Researcher: An aspartate in the target's tail sits in a ring of polar light-chain side chains, so let's begin there. The target is a bacterial XRE-family transcriptional regulator, and the binder is an antibody Fv.

Target: MKKQVEMCLGDQIRSERYRKNLSQLSLSQQCGLHRSYIGLIERGEKNITVINCMKVANALGISLSELIARVESSLISRDCLAEVS

Starting design: VH: QVQLVQSGGEVKKPGASVKVSCKASGYNISKHLMSWVRQAPGQGLEWMGWIYQLIFKRKYAQKVQGRVSMTIDTHTSTANMELRSLRSDDTAVYYCAKNFKKARTPGKKPKQDVWGQGTTVTVSS VL: DVVMTQSPLSLPVTLGQPASISCRSSQSLVNSNGNTQLSWFQQRPGQSPRRLIYKASNLASGVPDRFSGSGSGTDFTLKISRVEAEDVGVYYCMQHVDHTETFGGGTKVEIK

Here is the predicted structure of the unmutated complex.
């Protein structure tokens, strides 16, 4: 269950990073987080804090509210979900 | 095994209300989107709305907006759809449905949707 | 509102022959993630509906590969390569690009 949200968030972050033509390293430098942490987030392997999610969103040039709206939209459409055993 | 078992058929007069129940087993009802779809006799499928308790959202079809309420009772694992101010053109079989998730892995397919058996609601004078 | 138009309304077919069903939407069904939010459903007589196709062209679990979906933007097609007796029923397209679920009017497939 909690992987559903983390997976959708990771997918939305990765998609926007690609749209901005940023590497994981560049994104990590812009938001002040470690590159390995960005990798964990994008793979849905981290339950990110609100503060860190805001840092990532701002580095991507979007508000936290817009990032979360995209996550909820993806959950509703089921674009990014995987079955959890 | 995921199952959706709906409440029994009902006969109602115009102006009354009906509540159709959909009891879920084999999964956590609050963590998955539940759609409600109806089908008038001899007619096609018509979406009524959905409820997604995980994110506290509902969406209703414009045709029934203001007359319909969808809720989840997590204690009993039951979804409820209430339709108020019934009219004769609300006569239909009402279905609940749970969609399974898209698979992320190439070559894997999502599980099939699960549908309830349907609940006949008849609105007549 | 998204309007979904299916044709034909009735499709008599011969066993073993192909069948084709058309669905047109009043607007693009591609969402912000680039996914086409078009599904096809089958309802056999006396049964609840079941999903055959999701995202315009992907077979749902347990659906035989004689079913295929194609199309883009606003025009979509469901094909049955060789119709079998169990394929009798009504077929519906459904869009969910705007988080509503709009069904087409349905196409009744029956054996000649």
């Amino acid at each position: 269950m909690k992987k559903q949200v983390e997976m959708c968030l990771g997918d939305q972050i990765r998609s926007e990073r690609y749209r901005k033509n940023l590497s994981q390293l560049s994104l990590s430098q812009q938001c002040g987080l470690h590159r390995s942490y960005i990798g964990l987030i994008e793979r849905g392997e981290k339950n990110i804090t609100v503060i860190n999610c805001m840092k990532v969103a701002n580095a991507l040039g979007i508000s936290l509210s817009e990032l979360i709206a995209r996550v909820e939209s993806s959950l509703i459409s089921r674009d990014c979900l995987a079955e959890v055993s | 095994q995921v199952q959706l078992v709906q409440s029994g058929g009902e006969v109602k007069k115009p102006g009354a209300s009906v509540k159709v129940s959909c009891k879920a087993s084999g999964y956590n009802i609050s963590k998955h989107l539940m759609s409600w779809v109806r089908q008038a006799p001899g007619q096609g499928l018509e979406w009524m709305g959905w409820i997604y308790q995980l994110i506290f959202k509902r969406k209703y079809a414009q045709k029934v907006q203001g007359r319909v309420s969808m809720t989840i009772d997590t204690h009993t694992s039951t979804a409820n759809m209430e339709l108020r101010s019934l009219r004769s053109d609300d006569t239909a079989v009402y279905y609940c449905a749970k969609n399974f998730k898209k698979a992320r892995t190439p070559g894997k397919k999502p599980k099939q949707d699960v549908w309830g058996q349907g609940t006949t609601v008849t609105v007549s004078s | 509102d998204v309007v979904m138009t299916q044709s034909p309304l009735s499709l008599p077919v011969t066993l073993g022959q192909p069948a084709s069903i058309s669905c047109r939407s009043s607007q693009s069904l591609v969402n912000s993630n680039g996914n086409t939010q078009l599904s096809w459903f089958q309802q056999r007589p006396g049964q609840s509906p079941r999903r055959l196709i999701y995202k315009a062209s992907n077979l749902a679990s347990g659906v035989p590969d004689r079913f295929s979906g194609s199309g883009s933007g606003t025009d979509f097609t469901l094909k049955i390569s060789r119709v079998e007796a169990e394929d009798v029923g009504v077929y519906y397209c459904m869009q969910h690009v705007d988080h509503t679920e709009t069904f087409g009017g349905g196409t009744k497939v029956e054996i000649k």

Modeller: That is target D79, numbering sequentially along each chain. It hydrogen-bonds to light-chain N31, N33, N35 and Q37 and forms a salt bridge with light-chain K55. Nearby, heavy-chain L33, W50, Y52 and I55 surround I76 on a target helix. All structures and effects on binding here are computed, not measured.

Researcher: Would heavy-chain L33Q with light-chain N33D tighten or loosen the grip on the target?

Modeller: Loosen it greatly, the prediction says. Heavy-chain L33 rests against target I76, and light-chain N33 hydrogen-bonds to target Q12 and D79. The variant has no reliable pose, so I can only infer that a polar group beside I76, an acid beside D79, or both are unwelcome. The starting design remains the current lead.

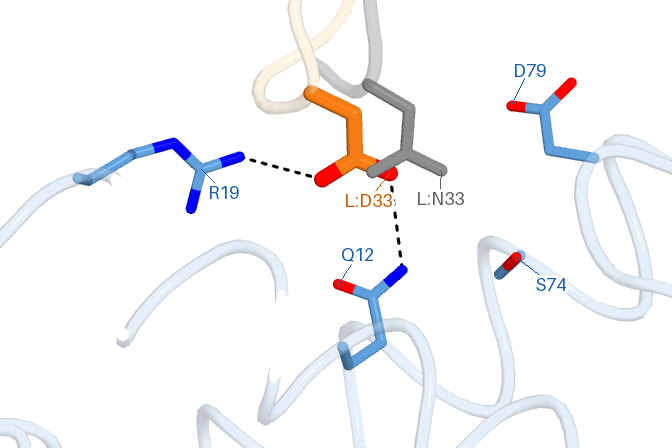
Light-chain N33D near target Q12, S74 and D79, with the old side chain gray, the new one orange and target residues blue. These views use one predicted model apiece and draw its polar contacts as dashes; a bond that most other predictions lack is treated as absent in the text.

Researcher: Would you expect heavy-chain L54F with light-chain H99Y to destabilise the complex?

Modeller: Yes, the complex is likely destabilised. Heavy-chain L54 touches target M1, while light-chain H99 hydrogen-bonds to target S73 and lies against I76. The larger rings may crowd these spots, but their placement is uncertain. Both swaps are dropped.

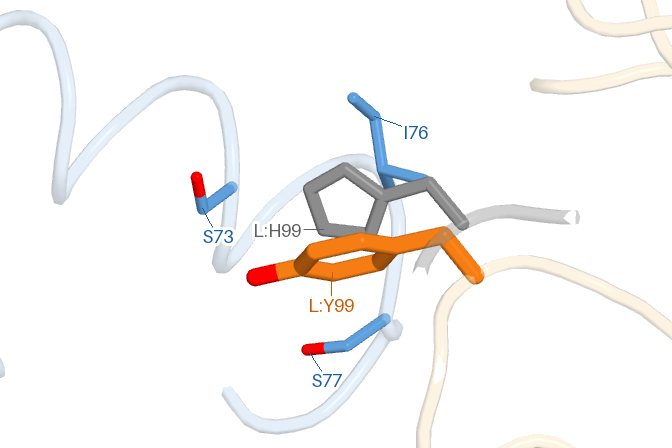
Light-chain H99Y beside target S73, I76 and S77.

Researcher: Evaluate heavy-chain H32L with K57R: better binder, worse binder, or equivalent?

Modeller: Predicted to be about equivalent. Neither residue at heavy-chain 32 holds a steady contact, and arginine preserves lysine's salt bridge to target E72, as one long cation replacing another often can. Elsewhere the heavy chain picks up target Q4, while its Y52 loses I76. The current lead stays.

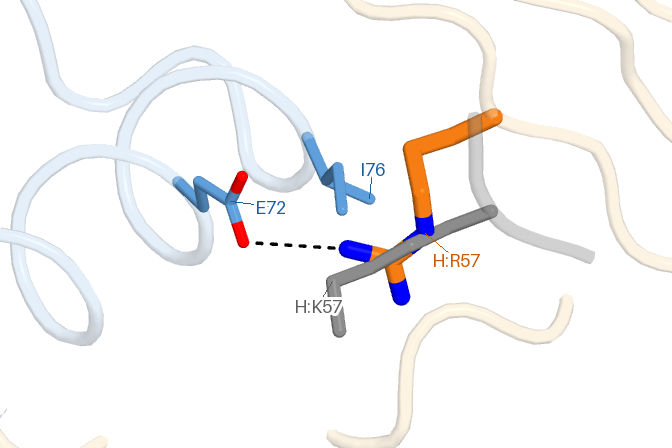
Heavy-chain K57R beside target E72 and I76.

Researcher: What would heavy-chain W50S with F100Y do to the grip?

Modeller: The predicted grip is far looser. In the current lead, W50 covers target I76 and F100 only grazes target R78. The variant cannot be placed with confidence. Serine plausibly leaves a hole beside I76, though this step alone cannot separate the swaps. The pair is set aside.

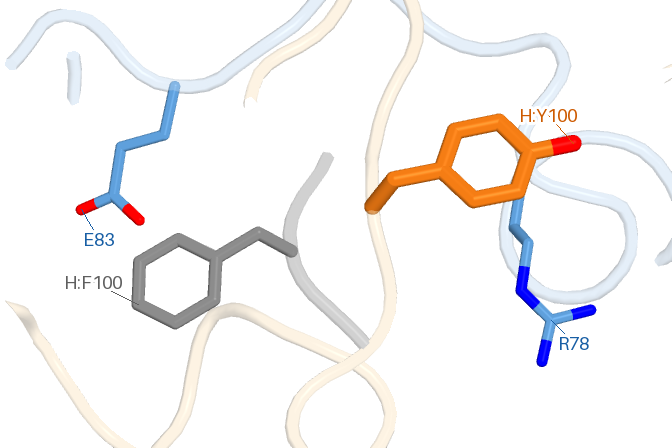
Heavy-chain F100Y near target R78 and E83.

Researcher: Would heavy-chain L33F with I55F destabilise the complex?

Modeller: Yes, it is likely much less stable. Both original side chains press on target I76, and I55 also meets target E72. No trustworthy pose emerges. Phenylalanine is still hydrophobic, so I suspect size or shape: rigid rings may not fit where branched chains do. Neither is kept.

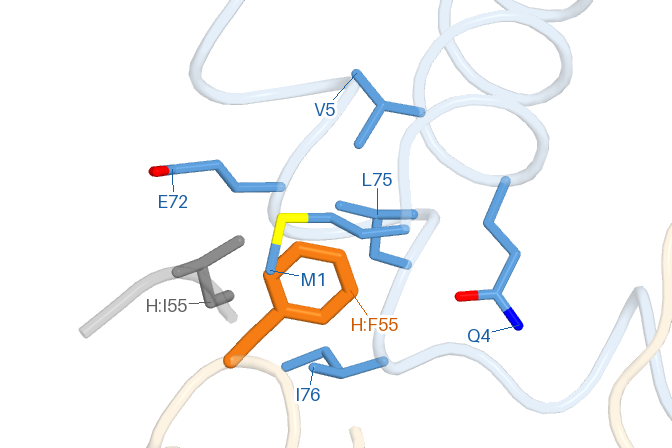
Heavy-chain I55F near target E72, L75 and I76.

Researcher: How do you rate heavy-chain K57F with light-chain N33Y?

Modeller: A far worse binder, by prediction. Phenylalanine cannot make heavy-chain K57's salt bridge to target E72, and tyrosine replaces the compact amide that reaches target Q12 and D79. Either change could matter, and the new arrangement is too uncertain to tell. We keep the starting design.

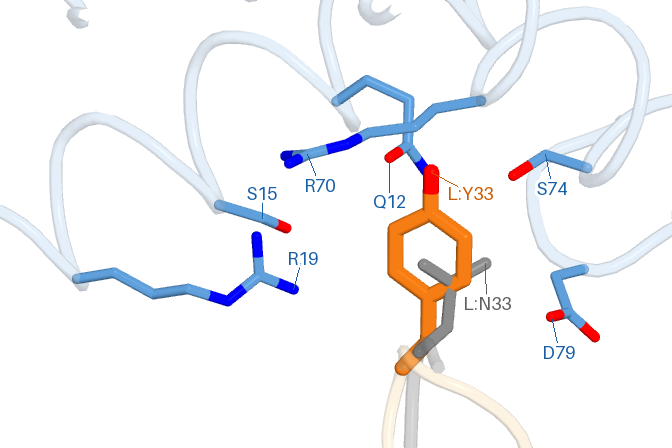
Light-chain N33Y, laid onto the earlier design's pose, near target Q12, S74 and D79.

Researcher: Would heavy-chain F100Y alone tighten or loosen the grip?

Modeller: Tighten it, in the prediction. Where phenylalanine only brushes target R78, tyrosine packs against it, and an aromatic ring is a good partner for arginine's flat, charged end. Heavy-chain N99 gains a hydrogen bond to R78 and K102 settles against target C80 and L81, although R104 loses its salt bridge to target D11. This becomes the current lead. It also points to W50S as the trouble in the earlier pair.

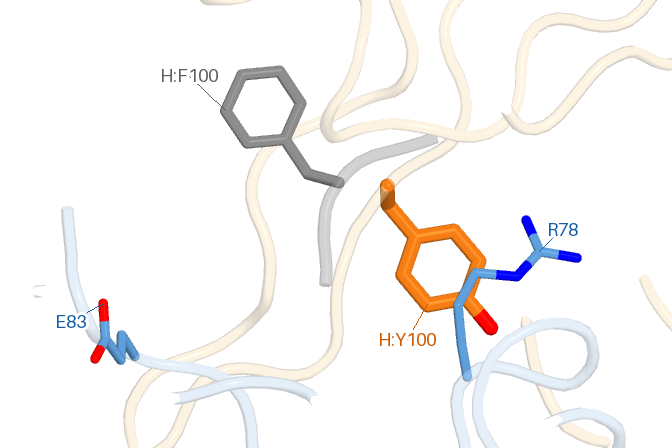
Heavy-chain F100Y with target R78 and E83.

Researcher: Do you expect heavy-chain Y100W with light-chain H99L to destabilise the complex?

Modeller: Yes, the modelled complex is far less stable. Tryptophan still lies against target R78. Leucine touches target S73, I76 and S77 but cannot make histidine's hydrogen bond to S73, and light-chain K55 loses its bond to the R78 backbone. Lost polar contacts may explain it, though tryptophan's bulk could contribute. The current lead stands.

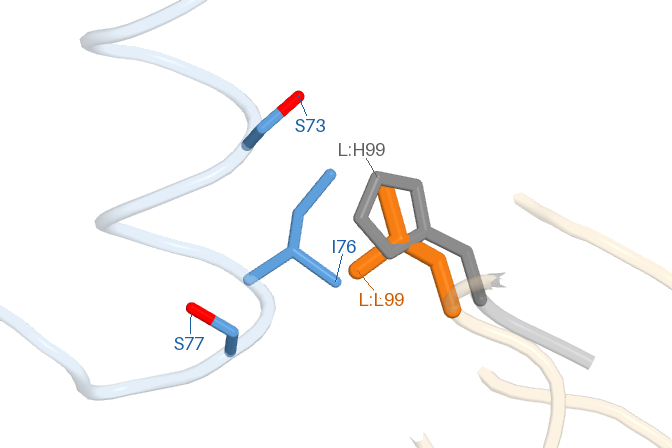
Light-chain H99L against target S73, I76 and S77.

Researcher: Is heavy-chain K101Q with K102S better, worse, or equivalent?

Modeller: A better predicted binder. In the current lead, K101 hydrogen-bonds to target Q4 and touches A82, while K102 bonds to the target backbone at D79 and A82 and rests on C80 and L81. Both replacements only skim the target, so the contacts don't explain the gain. Less positive charge near target R78 might help, but that is a guess. Both swaps carry forward.

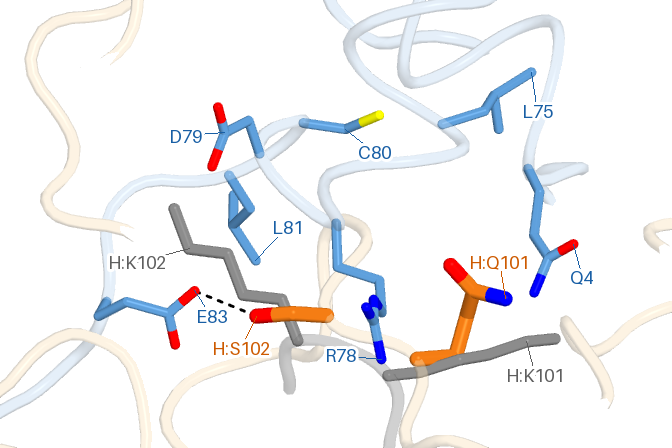
Heavy-chain K101Q and K102S near target Q4, R78, C80 and L81.

Researcher: Would heavy-chain L54I with R104N change the grip?

Modeller: Likely neither tighter nor looser. Isoleucine leans on target M1 and Q4, where leucine hardly reaches Q4 and L75. Asparagine gives up arginine's packing on target M7 and L81 and merely grazes L81 to E83. A gain may offset a loss, or neither may matter much. The current lead is unchanged.

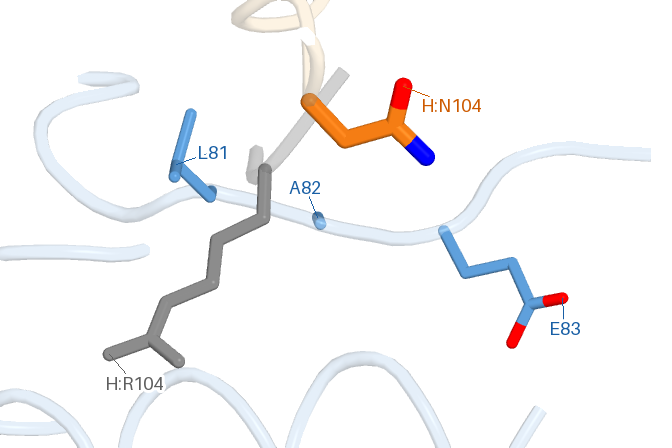
Heavy-chain R104N near target L81, A82 and E83, with the old binder laid onto the new pose.

Researcher: Would heavy-chain K57M with Y100T destabilise the complex?

Modeller: Yes, a large loss of stability is predicted. Methionine touches target I76 but forfeits the salt bridge to E72, and threonine loses tyrosine's hold on target R78. The pose shifts, with heavy-chain Y52 leaving I76. Removing the charge and the ring together plausibly unseats the binder, though their shares are unknown. Neither swap is kept.

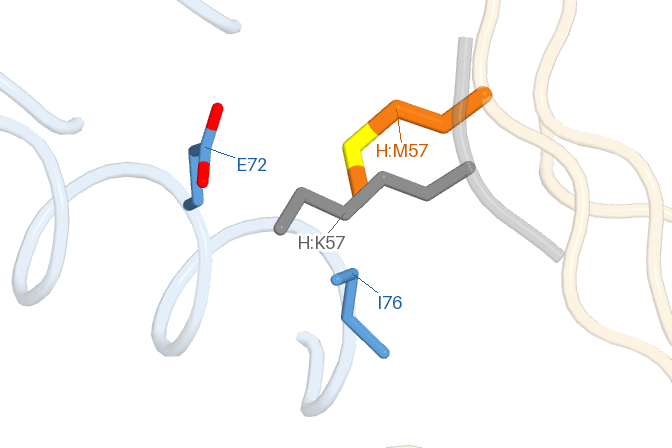
Heavy-chain K57M beside target E72 and I76.

Researcher: Evaluate light-chain K55E with H96Q.

Modeller: A worse binder is expected. K55 bonds to the backbone of target R78 and pairs with D79, whereas glutamate puts a negative charge beside that aspartate. Glutamine keeps histidine's hydrogen bond to R78 but not its packing on target S77. Repulsion is the likeliest cause, although it isn't isolated. The light chain stays as it is.

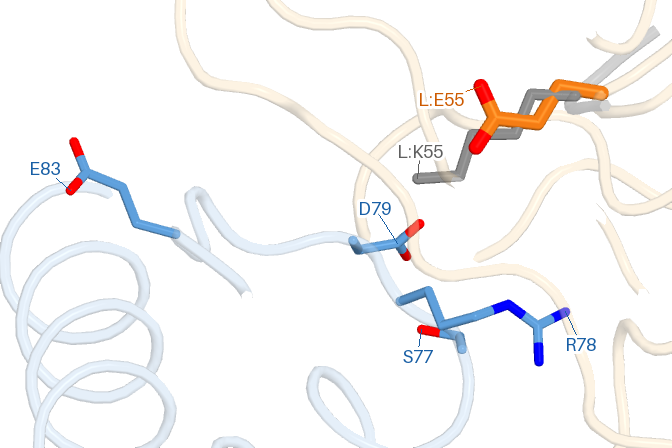
Light-chain K55E near target S77, R78 and D79.

Researcher: Would heavy-chain A103V with R104Y tighten or loosen the grip?

Modeller: Tighten it, as modelled. Alanine scarcely touches target L81, but valine nestles among target Q4, M7, C80 and A82. Tyrosine trades arginine's contact with M7 for a stretch along D79, C80 and L81, and its backbone hydrogen-bonds to the backbones of C80 and A82. Heavy-chain S102 now bonds to the target backbone at L75 and D79. This closer fit to the tail seems to outweigh losing light-chain K55's salt bridge. The swaps enter the current lead together and share the credit.

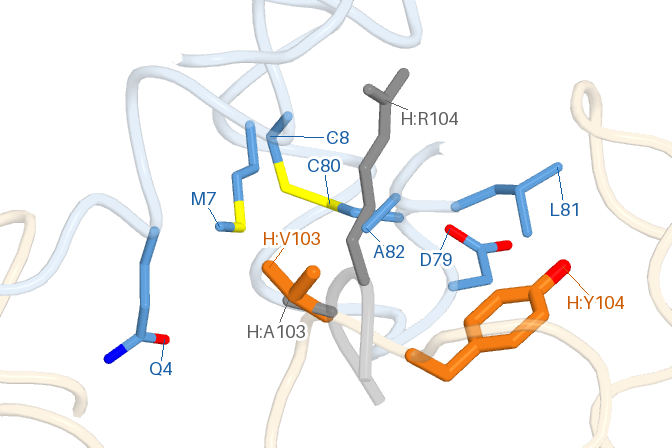
Heavy-chain A103V and R104Y near target Q4, M7 and D79 to A82, with the old binder laid onto the new pose.

Researcher: Would you expect light-chain H96D to destabilise the complex?

Modeller: No, stability likely stays about the same. Histidine's hydrogen bond to the backbone of target I76 gives way to a salt bridge with R78. Meanwhile light-chain Q37 and heavy-chain S102 lose bonds to target D79. The new charge pair may only repay those losses, so H96 stays.

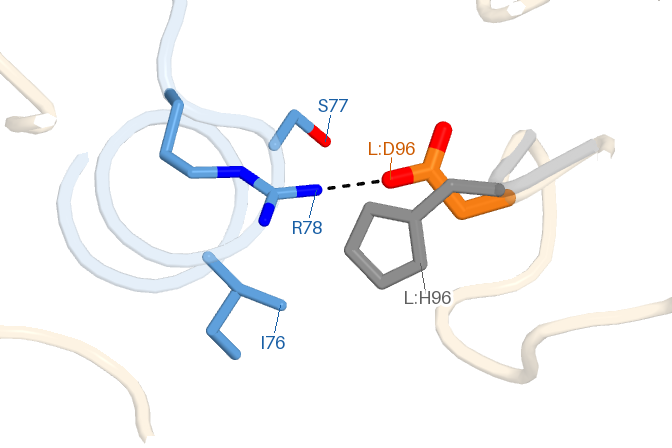
Light-chain H96D near target I76, S77 and R78.

Researcher: And heavy-chain Y52L with Y104K: better, worse, or equivalent?

Modeller: Worse, by prediction. Leucine still touches target L75 and I76. Lysine reaches target M7 and keeps the backbone bond to A82, but loses tyrosine's packing along D79 to L81 and the backbone bond to C80. Heavy-chain S102 also lets go of target L75. I suspect a poorer fit to the tail, though the smaller residue at heavy-chain 52 may contribute. Both are dropped.

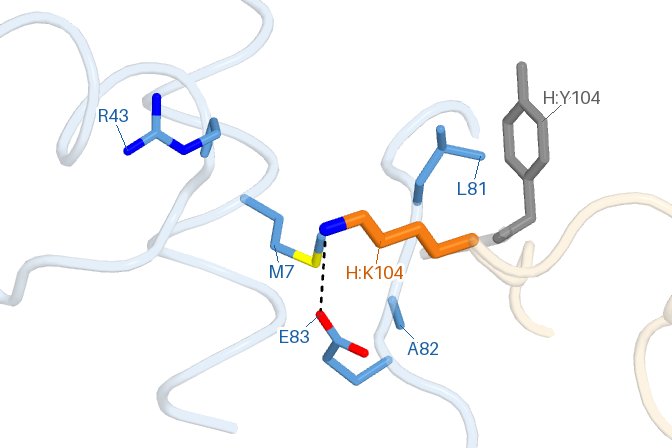
Heavy-chain Y104K near target M7, L81 and A82, with the old binder laid onto the new pose.

Researcher: Which design comes out best overall?

Modeller: The one carrying heavy-chain F100Y, K101Q, K102S, A103V and R104Y, all in CDR-H3. It is predicted to bind far better than the start, with a confidently modelled interface.

Final design: VH: QVQLVQSGGEVKKPGASVKVSCKASGYNISKHLMSWVRQAPGQGLEWMGWIYQLIFKRKYAQKVQGRVSMTIDTHTSTANMELRSLRSDDTAVYYCAKNYQSVYTPGKKPKQDVWGQGTTVTVSS VL: DVVMTQSPLSLPVTLGQPASISCRSSQSLVNSNGNTQLSWFQQRPGQSPRRLIYKASNLASGVPDRFSGSGSGTDFTLKISRVEAEDVGVYYCMQHVDHTETFGGGTKVEIK

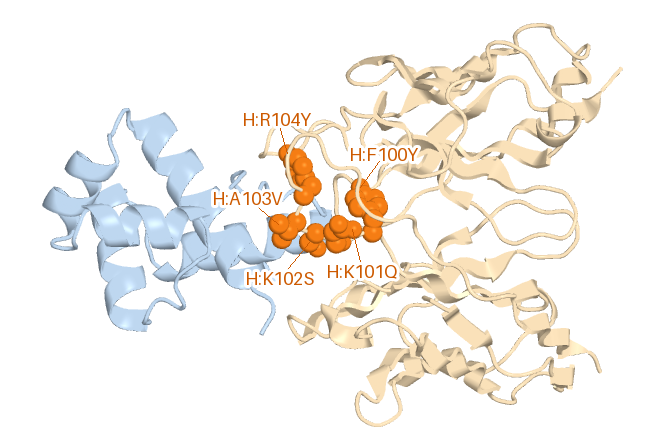
The whole final complex, with the target pale blue, the binder pale orange and side chains that differ from the start as orange spheres.

Researcher: So what does this target want from a binder?

Modeller: On the target's helix, the predictions favor enclosing I76 with heavy-chain L33, W50, Y52 and I55, pairing E72 with lysine or arginine at heavy-chain 57, and hydrogen-bonding S73 and S77 through light-chain H99. On its tail, they favor tyrosine at heavy-chain 100 against R78, and neutral amides at light-chain 31, 33, 35 and 37 around D79. They also favor uncharged residues at heavy-chain 101 to 104, with a small serine, a valine and a tyrosine following the tail and pairing with its backbone.

They disfavor acids beside target D79, an uncharged partner for E72, and polar or oversized replacements around I76. Those warnings come from paired swaps, so they are less certain position by position. Finally, a new salt bridge, such as light-chain D96 with target R78, need not improve predicted binding when neighbouring hydrogen bonds are lost.